The starting design was a 68-residue minibinder of three helices, modelled against a loop-rich surface of an acyl-CoA thioesterase from Bacteroidota. All structures described here were computed, and every verdict on binding came from a prediction of the interface rather than from a measurement.

Target sequence: MVQLSDKIKIRVRFSEVDSLTIVWHGHYLKYFEDAREALLSKYGLAYLEMYDQGYVAPIISAHCEYKLPLTYGDTAVIEAIFLNTEAAKIIIDYTITHGTSGKVVATGRTVQVFLDRVNRQLQLANPDFYTDWKGKWGLDV

Starting design: NIDYYYENMTAEELLDFQARLKKAYELAKELLAAGIEEEKARKFIEGFGPQLENLEKAIEKAKEREAQ

A model of the two together, with the target as the first chain:
Amino acid sequence: MVQLSDKIKIRVRFSEVDSLTIVWHGHYLKYFEDAREALLSKYGLAYLEMYDQGYVAPIISAHCEYKLPLTYGDTAVIEAIFLNTEAAKIIIDYTITHGTSGKVVATGRTVQVFLDRVNRQLQLANPDFYTDWKGKWGLDV
Amino acid sequence: NIDYYYENMTAEELLDFQARLKKAYELAKELLAAGIEEEKARKFIEGFGPQLENLEKAIEKAKEREAQ
Repeated sequence: MVQLSDKIKIRVRFSEVDSLTIVWHGHYLKYFEDAREALLSKYGLAYLEMYDQGYVAPIISAHCEYKLPLTYGDTAVIEAIFLNTEAAKIIIDYTITHGTSGKVVATGRTVQVFLDRVNRQLQLANPDFYTDWKGKWGLDV
Repeated sequence: NIDYYYENMTAEELLDFQARLKKAYELAKELLAAGIEEEKARKFIEGFGPQLENLEKAIEKAKEREAQ
């Protein structure tokens, strides 16, 4: 069983906290983005690499469940886990845990699709590079 | 909003958040004194009292729920 994952640590910056003394909910998507970029870079699927192959991979959906608040000075760990699928998509699950207590702060999911870089056409089947990449990591379906 | 969090947190989780919020308040005062992010630091400081009061009420409600 191969699981592709990575973790990053963040410290909540004062600029991320709203007047209600908690992190504004939209910043959680940026935390996901940072963890996603770490994961994809770790396994050789960074956006520049996809671009060089002739593709872009826009986000088409993002979901976040908010469980515990974060405030200024808090630390958190964001784990991103790649979910293998037969669909021509990149699906990543996220878990944010509080840095000291380890309690779950938020969970989420993002879904990306592939577009041809030049004509921007949606790819309904896995691009060859993605199939090869999955084979490299033992994710063949 | 913050009321959603409070209604779904245990007393222990709320007390932990209270301690962290108090620490954030002290850090915000230090930012203000250093001239860093002054407008946001002032807003955080001004918001702290009402938020702490609201949190104290949430803690009592959570203790009541857990006692039942």

On the binder's first helix, I2 touched target I22, while Y5 lay across I22 and the stretch from Y66 to P69. Binder M9, in the following loop, rested on target L68 and P69. The second helix began with polar contacts, E13 forming a salt bridge with target K103, and R20 pairing with target D74 and hydrogen bonding to H98. Along the same helix, F17 met target P69 and T71, L21 met T21, and A24 and L27 met Y72.

Binder A28, L31, E37, K40, A41 and F44 surrounded target F14. Further along the third helix, Q51 lay against target L20. Each mutant was made from, and compared with, the best design up to that point, here called the working design.

## Mutant 1: Q51S

Q51S was predicted to be neutral and was not retained. The glutamine on the third helix had rested against target L20, whereas the shorter serine hydrogen bonded to the L20 backbone and to target T21. Elsewhere, binder F17 reached target I22, but K40 lost a hydrogen bond to the backbone of target S15. The new polar contacts brought no net advantage, perhaps because such groups bond about as well to water.

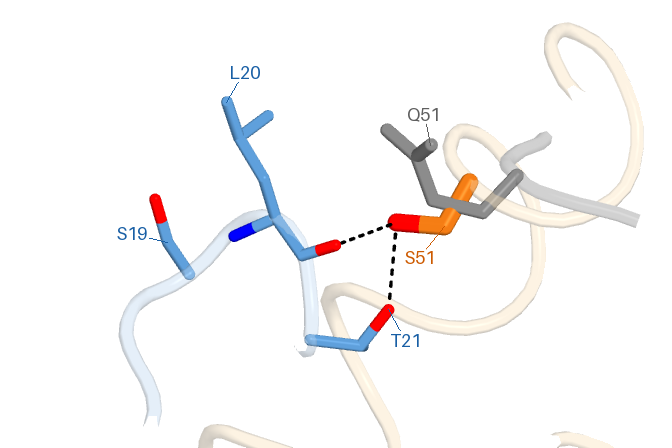
Q51S beside target S19, L20 and T21, with the old side chain in gray, the new one in orange and target residues in blue. Dashes in these pictures mark polar contacts in a single prediction; the text goes by what most predictions agree on, which may be fewer bonds.

## Mutant 2: Y5V

Y5V left predicted binding about the same, and the starting design stayed in place. The tyrosine had spanned target I22 and Y66 through P69, but valine reached only L68. Small adjustments elsewhere may have compensated, including binder F17 meeting target I22. Extensive as its contacts were, the ring appeared dispensable in this background.

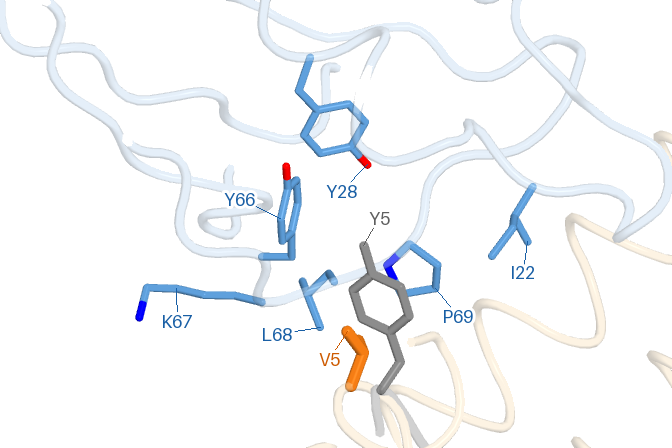
Y5V with target I22, Y66, K67, L68 and P69.

## Mutant 3: R20K

R20K was disfavored by the calculation. The binder's arginine had engaged both D74 and H98 of the target, and with lysine the complex could not be modelled reliably. Lysine keeps the charge but replaces a flat hydrogen-bonding group with a single amine. Positive charge alone was evidently not enough to reproduce the arrangement.

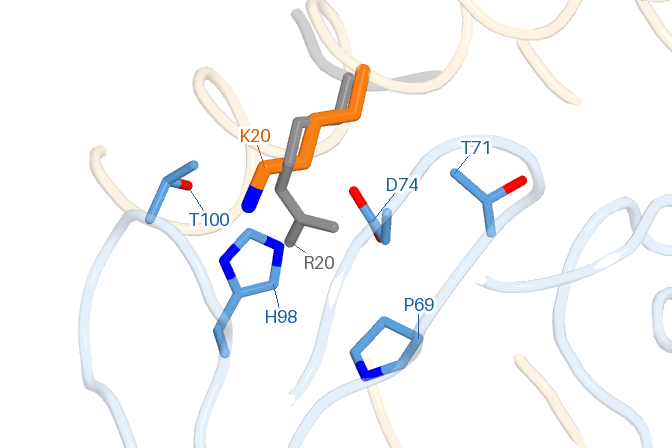
R20K near target T71, D74 and H98.

## Mutant 4: R20Q+K40R+Q51N

R20Q+K40R+Q51N made little difference to predicted binding and was set aside. Binder Q20 hydrogen bonded to target D74, giving up the salt bridge and the contact with H98. R40 still lay against target F14 and S15, without the backbone hydrogen bond, while N51 bonded to the backbone of target S19 and touched L20 and T21. The edits could have offset one another, but in this combination an uncharged amide was tolerated at position 20.

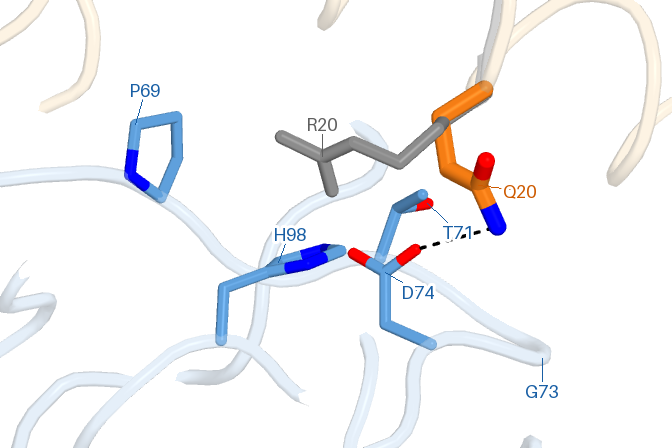
R20Q with target T71, D74 and H98.

## Mutant 5: Y4Q+L21D+A24G

Y4Q+L21D+A24G was a much poorer predicted binder, and no dependable binding mode emerged. Binder Y4 had only grazed target Y66, whereas L21 and A24 had sat against target T21 and Y72 in the middle of the interface. Aspartate would bring a charge into that sheltered space, and glycine would remove a methyl group and loosen the helix. Either could account for the loss, though neither was tested alone.

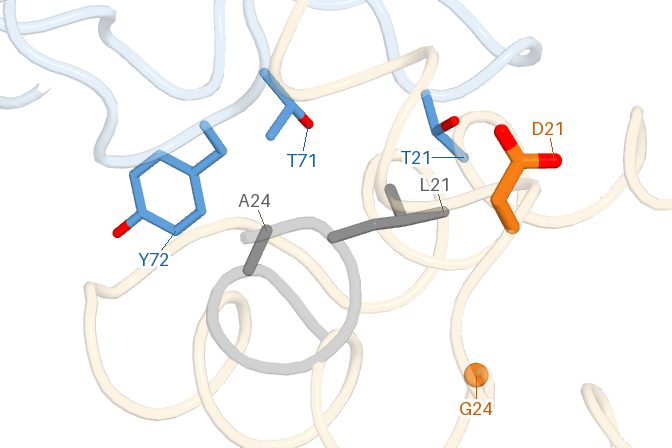
L21D and A24G, laid onto the earlier design's pose, with target T21, T71 and Y72.

## Mutant 6: Y4K+M9Y+F17Y

Y4K+M9Y+F17Y was predicted to impair binding and left the binder's placement uncertain. Besides changing the peripheral Y4, it altered M9 and F17, both of which had lain against target P69. A rigid ring in place of flexible methionine, or an added hydroxyl on F17, may have fitted this loop poorly. The individual effects could not be separated.

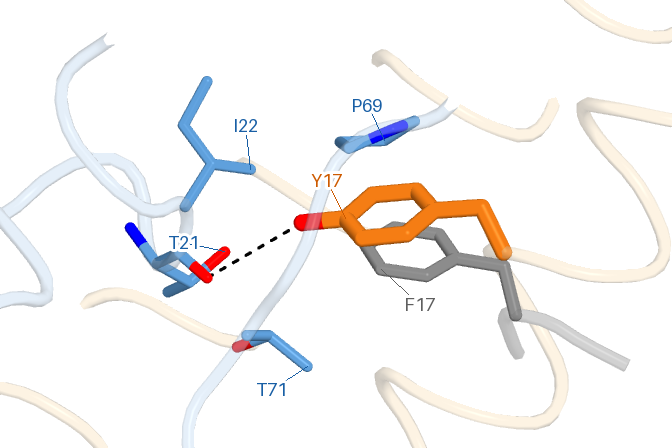
F17Y among target T21, I22, P69 and T71.

## Mutant 7: Y4A+A24L+K40H

Y4A+A24L+K40H was predicted to be deleterious, again without a reliable model of the complex. Binder A24 had been close enough to touch target Y72 with only a methyl group, so leucine may have been too large. However, the mutant also removed the Y4 ring and put histidine beside target F14 and S15, leaving the cause open.

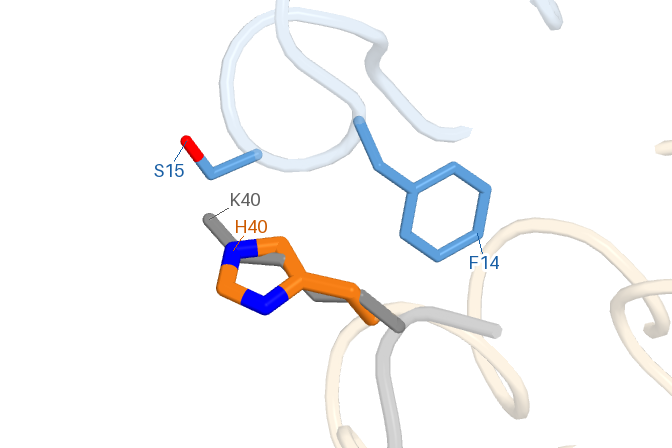
K40H beside target F14 and S15.

## Mutant 8: E13D

E13D was favored by the calculation and became the working design. Near the start of the second helix, aspartate kept the salt bridge to target K103 and lay against target L68, where glutamate had lain against K103 itself. Binder E12 also paired with K103, although A28 lost touch with target F14. The shorter acid probably fitted better beside L68 while leaving the lysine accessible to a neighboring carboxylate.

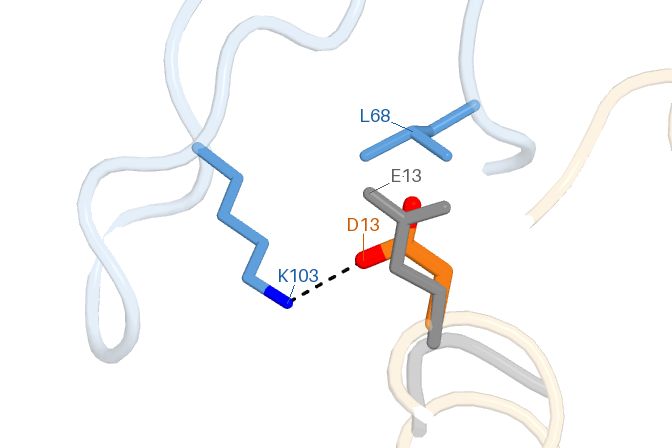
E13D with target L68 and K103.

## Mutant 9: Y5F

Y5F gave a predicted loss and was discarded. Phenylalanine covered the same target residues as tyrosine, I22 and Y66 through P69. The only contact lost was a distant hydrogen bond from binder K40 to the backbone of target V17, present in the E13D model. The contacts did not explain the result, and since valine had been tolerated earlier, the hydroxyl could not be called essential.

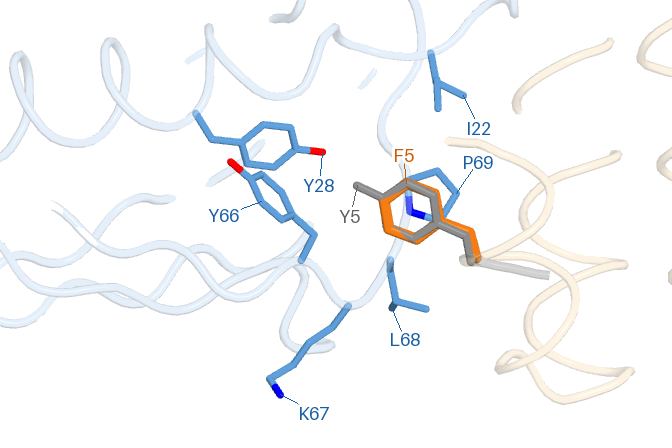
Y5F against target I22 and Y66 through P69.

## Mutant 10: K40G

K40G was predicted to be beneficial and was carried forward with E13D. The lysine, early in the third helix, had touched target F14 and hydrogen bonded to the V17 backbone, while glycine scarcely reached F14. Around it, binder A28 regained target F14, I2 reached target L20, and L21 shifted from target T21 to T71. Removing the side chain may have let the helices settle more comfortably. This would fit the absence of any gain in the mutants carrying arginine or histidine here, although both included other edits.

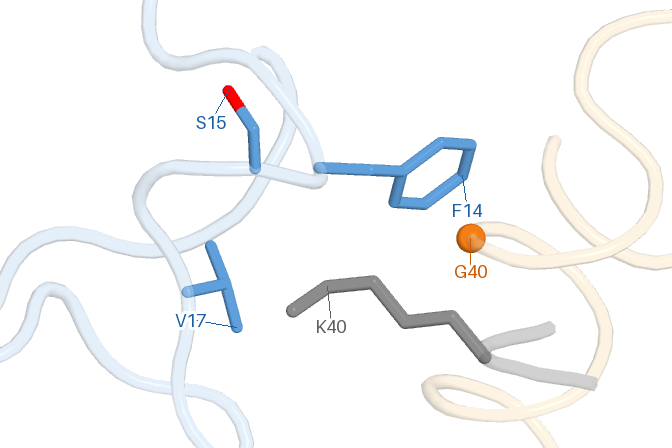
K40G near target F14, S15 and V17.

## Mutant 11: E12D

E12D was neutral in the calculation, so the working design did not change. By this stage binder E12 only brushed target K103, and the shorter aspartate made no persistent contact with the target. The position appeared to contribute little.

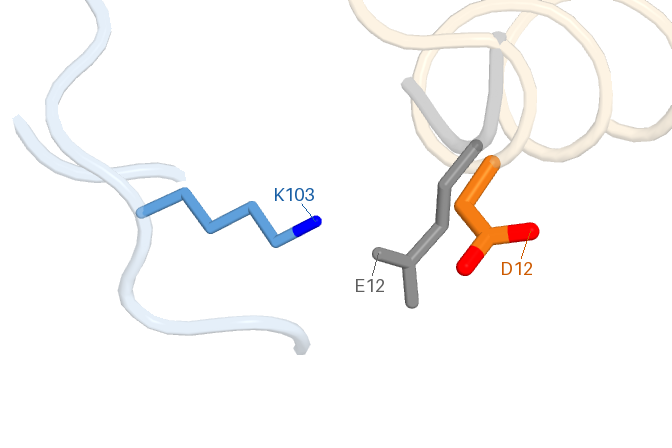
E12D and target K103.

## Mutant 12: L21E+L31M+A41R

L21E+L31M+A41R produced a large predicted loss. Binder E21 stayed against target T71 and added hydrogen bonds to T21 and T71. M31 made only glancing contact with target F14 and Y72, which leucine had covered. R41 still touched F14, but nearby contacts rearranged, and binder F44 lost target V17 and Y72. The new hydrogen bonds probably could not repay the burial of a carboxylate and the disturbed nonpolar packing, though each edit's share was unknown.

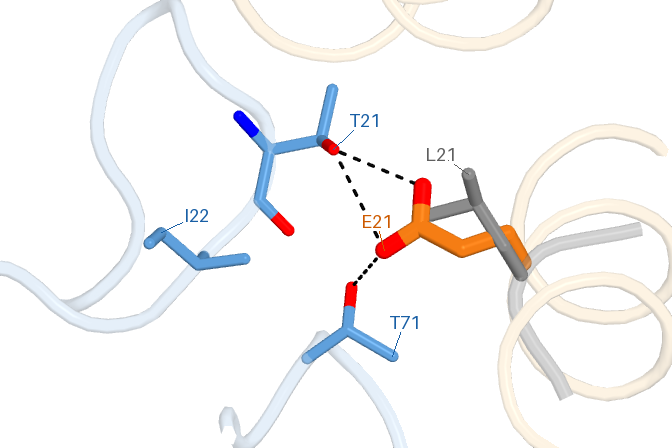
L21E with target T21, I22 and T71.

## Mutant 13: F17M

F17M was a poorer predicted binder than the working design. There, the phenylalanine had reached target I22 as well as P69 and T71. Methionine kept P69 and T71 but missed I22, and binder L21 also lost T71. A broad, rigid ring seemed to fill the space between these target loops better than a flexible chain. Together with the earlier tyrosine-containing mutant, this suggested a preference for phenylalanine itself.

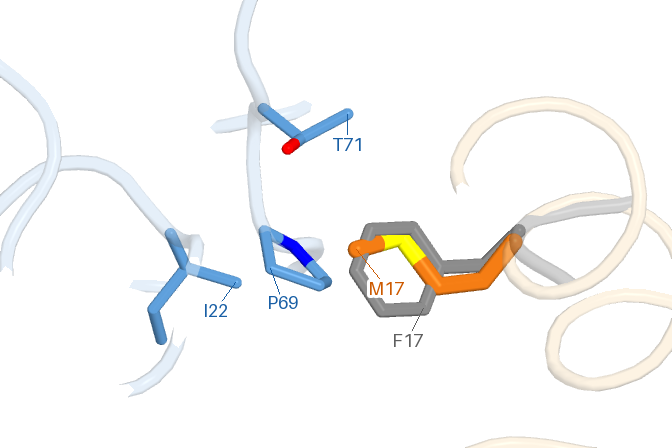
F17M with target I22, P69 and T71.

## Mutant 14: I2L+E12I+L21P

I2L+E12I+L21P was strongly disfavored by the calculation, which found no convincing placement for the binder. I2 had touched target L20 and I22, E12 had been marginal, and L21 had rested on target T71. Proline was the likeliest cause, since it cannot donate a backbone hydrogen bond and would tend to kink the middle of the second helix. The other edits may also have contributed.

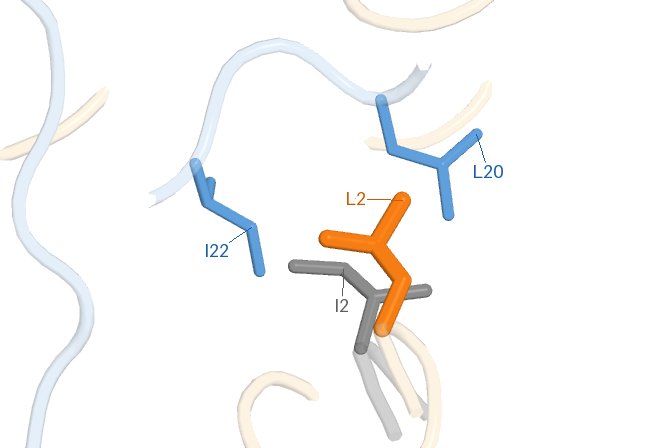
I2L beside target L20 and I22.

## Mutant 15: D16E+R20N+G47D

D16E+R20N+G47D gave a large predicted gain, and all three edits entered the working design. Binder D16 had made no lasting contact, but the longer glutamate formed a salt bridge with target K103. N20 gave up the arginine's salt bridge to target D74 and hydrogen bonded to H98. On the third helix, D47 lay against target S19, which glycine had hardly touched, and binder K43 gained a hydrogen bond to S19.

The gain could not be assigned to any one edit. Like the earlier glutamine, however, asparagine indicated that the salt bridge to D74 was dispensable in a suitable combination.

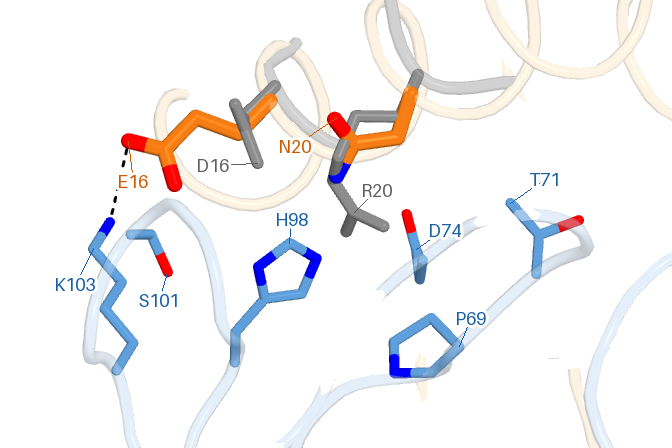
R20N and D16E with target D74, H98, S101 and K103.

## Mutant 16: L27E+E37D+D47G

L27E+E37D+D47G was predicted to impair binding and was not adopted. Binder L27 had rested on target Y72, whereas glutamate only skimmed Y72 and R11. D37 preserved the contact with target F14. The return to glycine at position 47 left little contact with target S19, and the hydrogen bond from binder K43 disappeared. This was consistent with D47 supporting the S19 contacts, but poorer coverage of Y72 could equally have explained the loss.

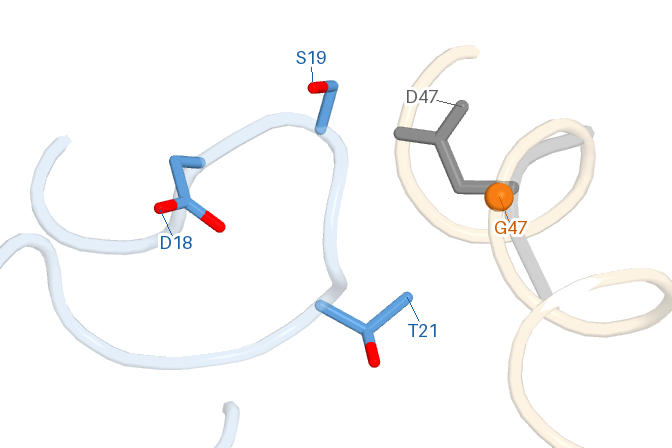
D47G near target D18, S19 and T21.

## Mutant 17: F44D

F44D was predicted to be highly deleterious, and no trustworthy complex was obtained. The phenylalanine on the third helix had contacted target F14, V17, T21 and Y72. Aspartate would leave much of that space empty and put a charge in largely nonpolar surroundings. As a single edit, it gave the clearest evidence that this position supported the modelled interface.

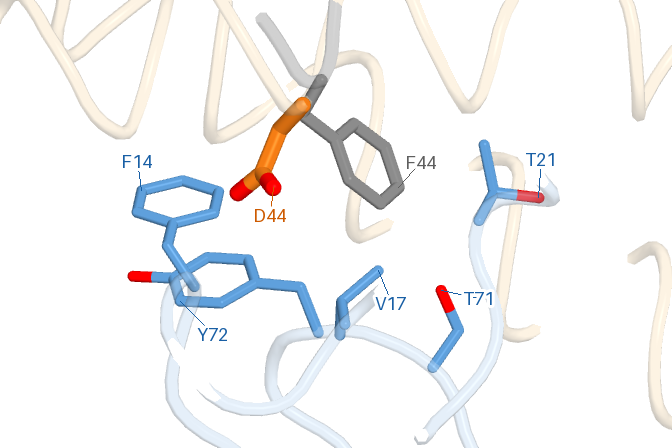
F44D, laid onto the earlier design's pose, with target F14, V17, T21 and Y72.

## The resulting design and the target's preferences

The best design was mutant 15, which carried E13D+D16E+R20N+K40G+G47D. It was a far better predicted binder than the starting design, and its interface was modelled with confidence.

Final design: NIDYYYENMTAEDLLEFQANLKKAYELAKELLAAGIEEEGARKFIEDFGPQLENLEKAIEKAKEREAQ

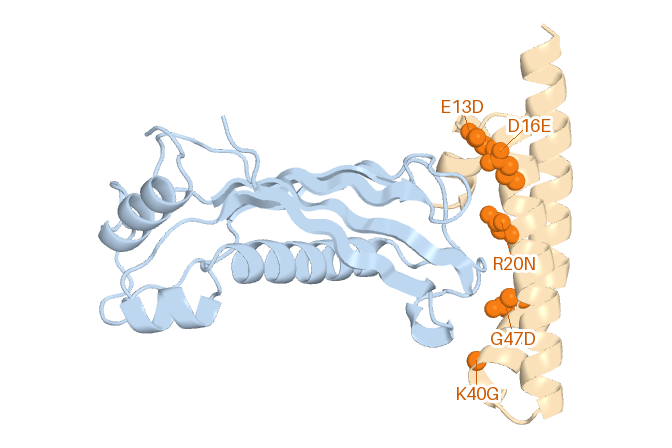
The whole final complex, with the target in pale blue, the binder in pale orange and the side chains that differ from the start as orange spheres.

The predictions favored a nonpolar center. Single edits supported phenylalanine at binder position 44, against target F14, V17, T21 and Y72, and at position 17, against I22, P69 and T71. Combined edits suggested, less directly, keeping leucine at binder positions 21, 27 and 31 and alanine at 24 and 41. Glycine was preferred to lysine at position 40, beside target F14.

At the rim, the calculations favored acids facing target K103, with aspartate at binder position 13. Glutamate at 16, asparagine at 20 toward target H98, and aspartate at 47 toward target S19 were favored as a set. Binder positions 12 and 51 tolerated shorter polar residues. Position 5, over target Y66 through P69, accepted valine but not phenylalanine in the backgrounds tried, so tyrosine remained the cautious choice.

The changes to avoid, according to these predictions, were lysine at binder position 20, loss of the ring at 17 or 44, and probably charge or proline in the packed center, even where a charged residue offered new hydrogen bonds.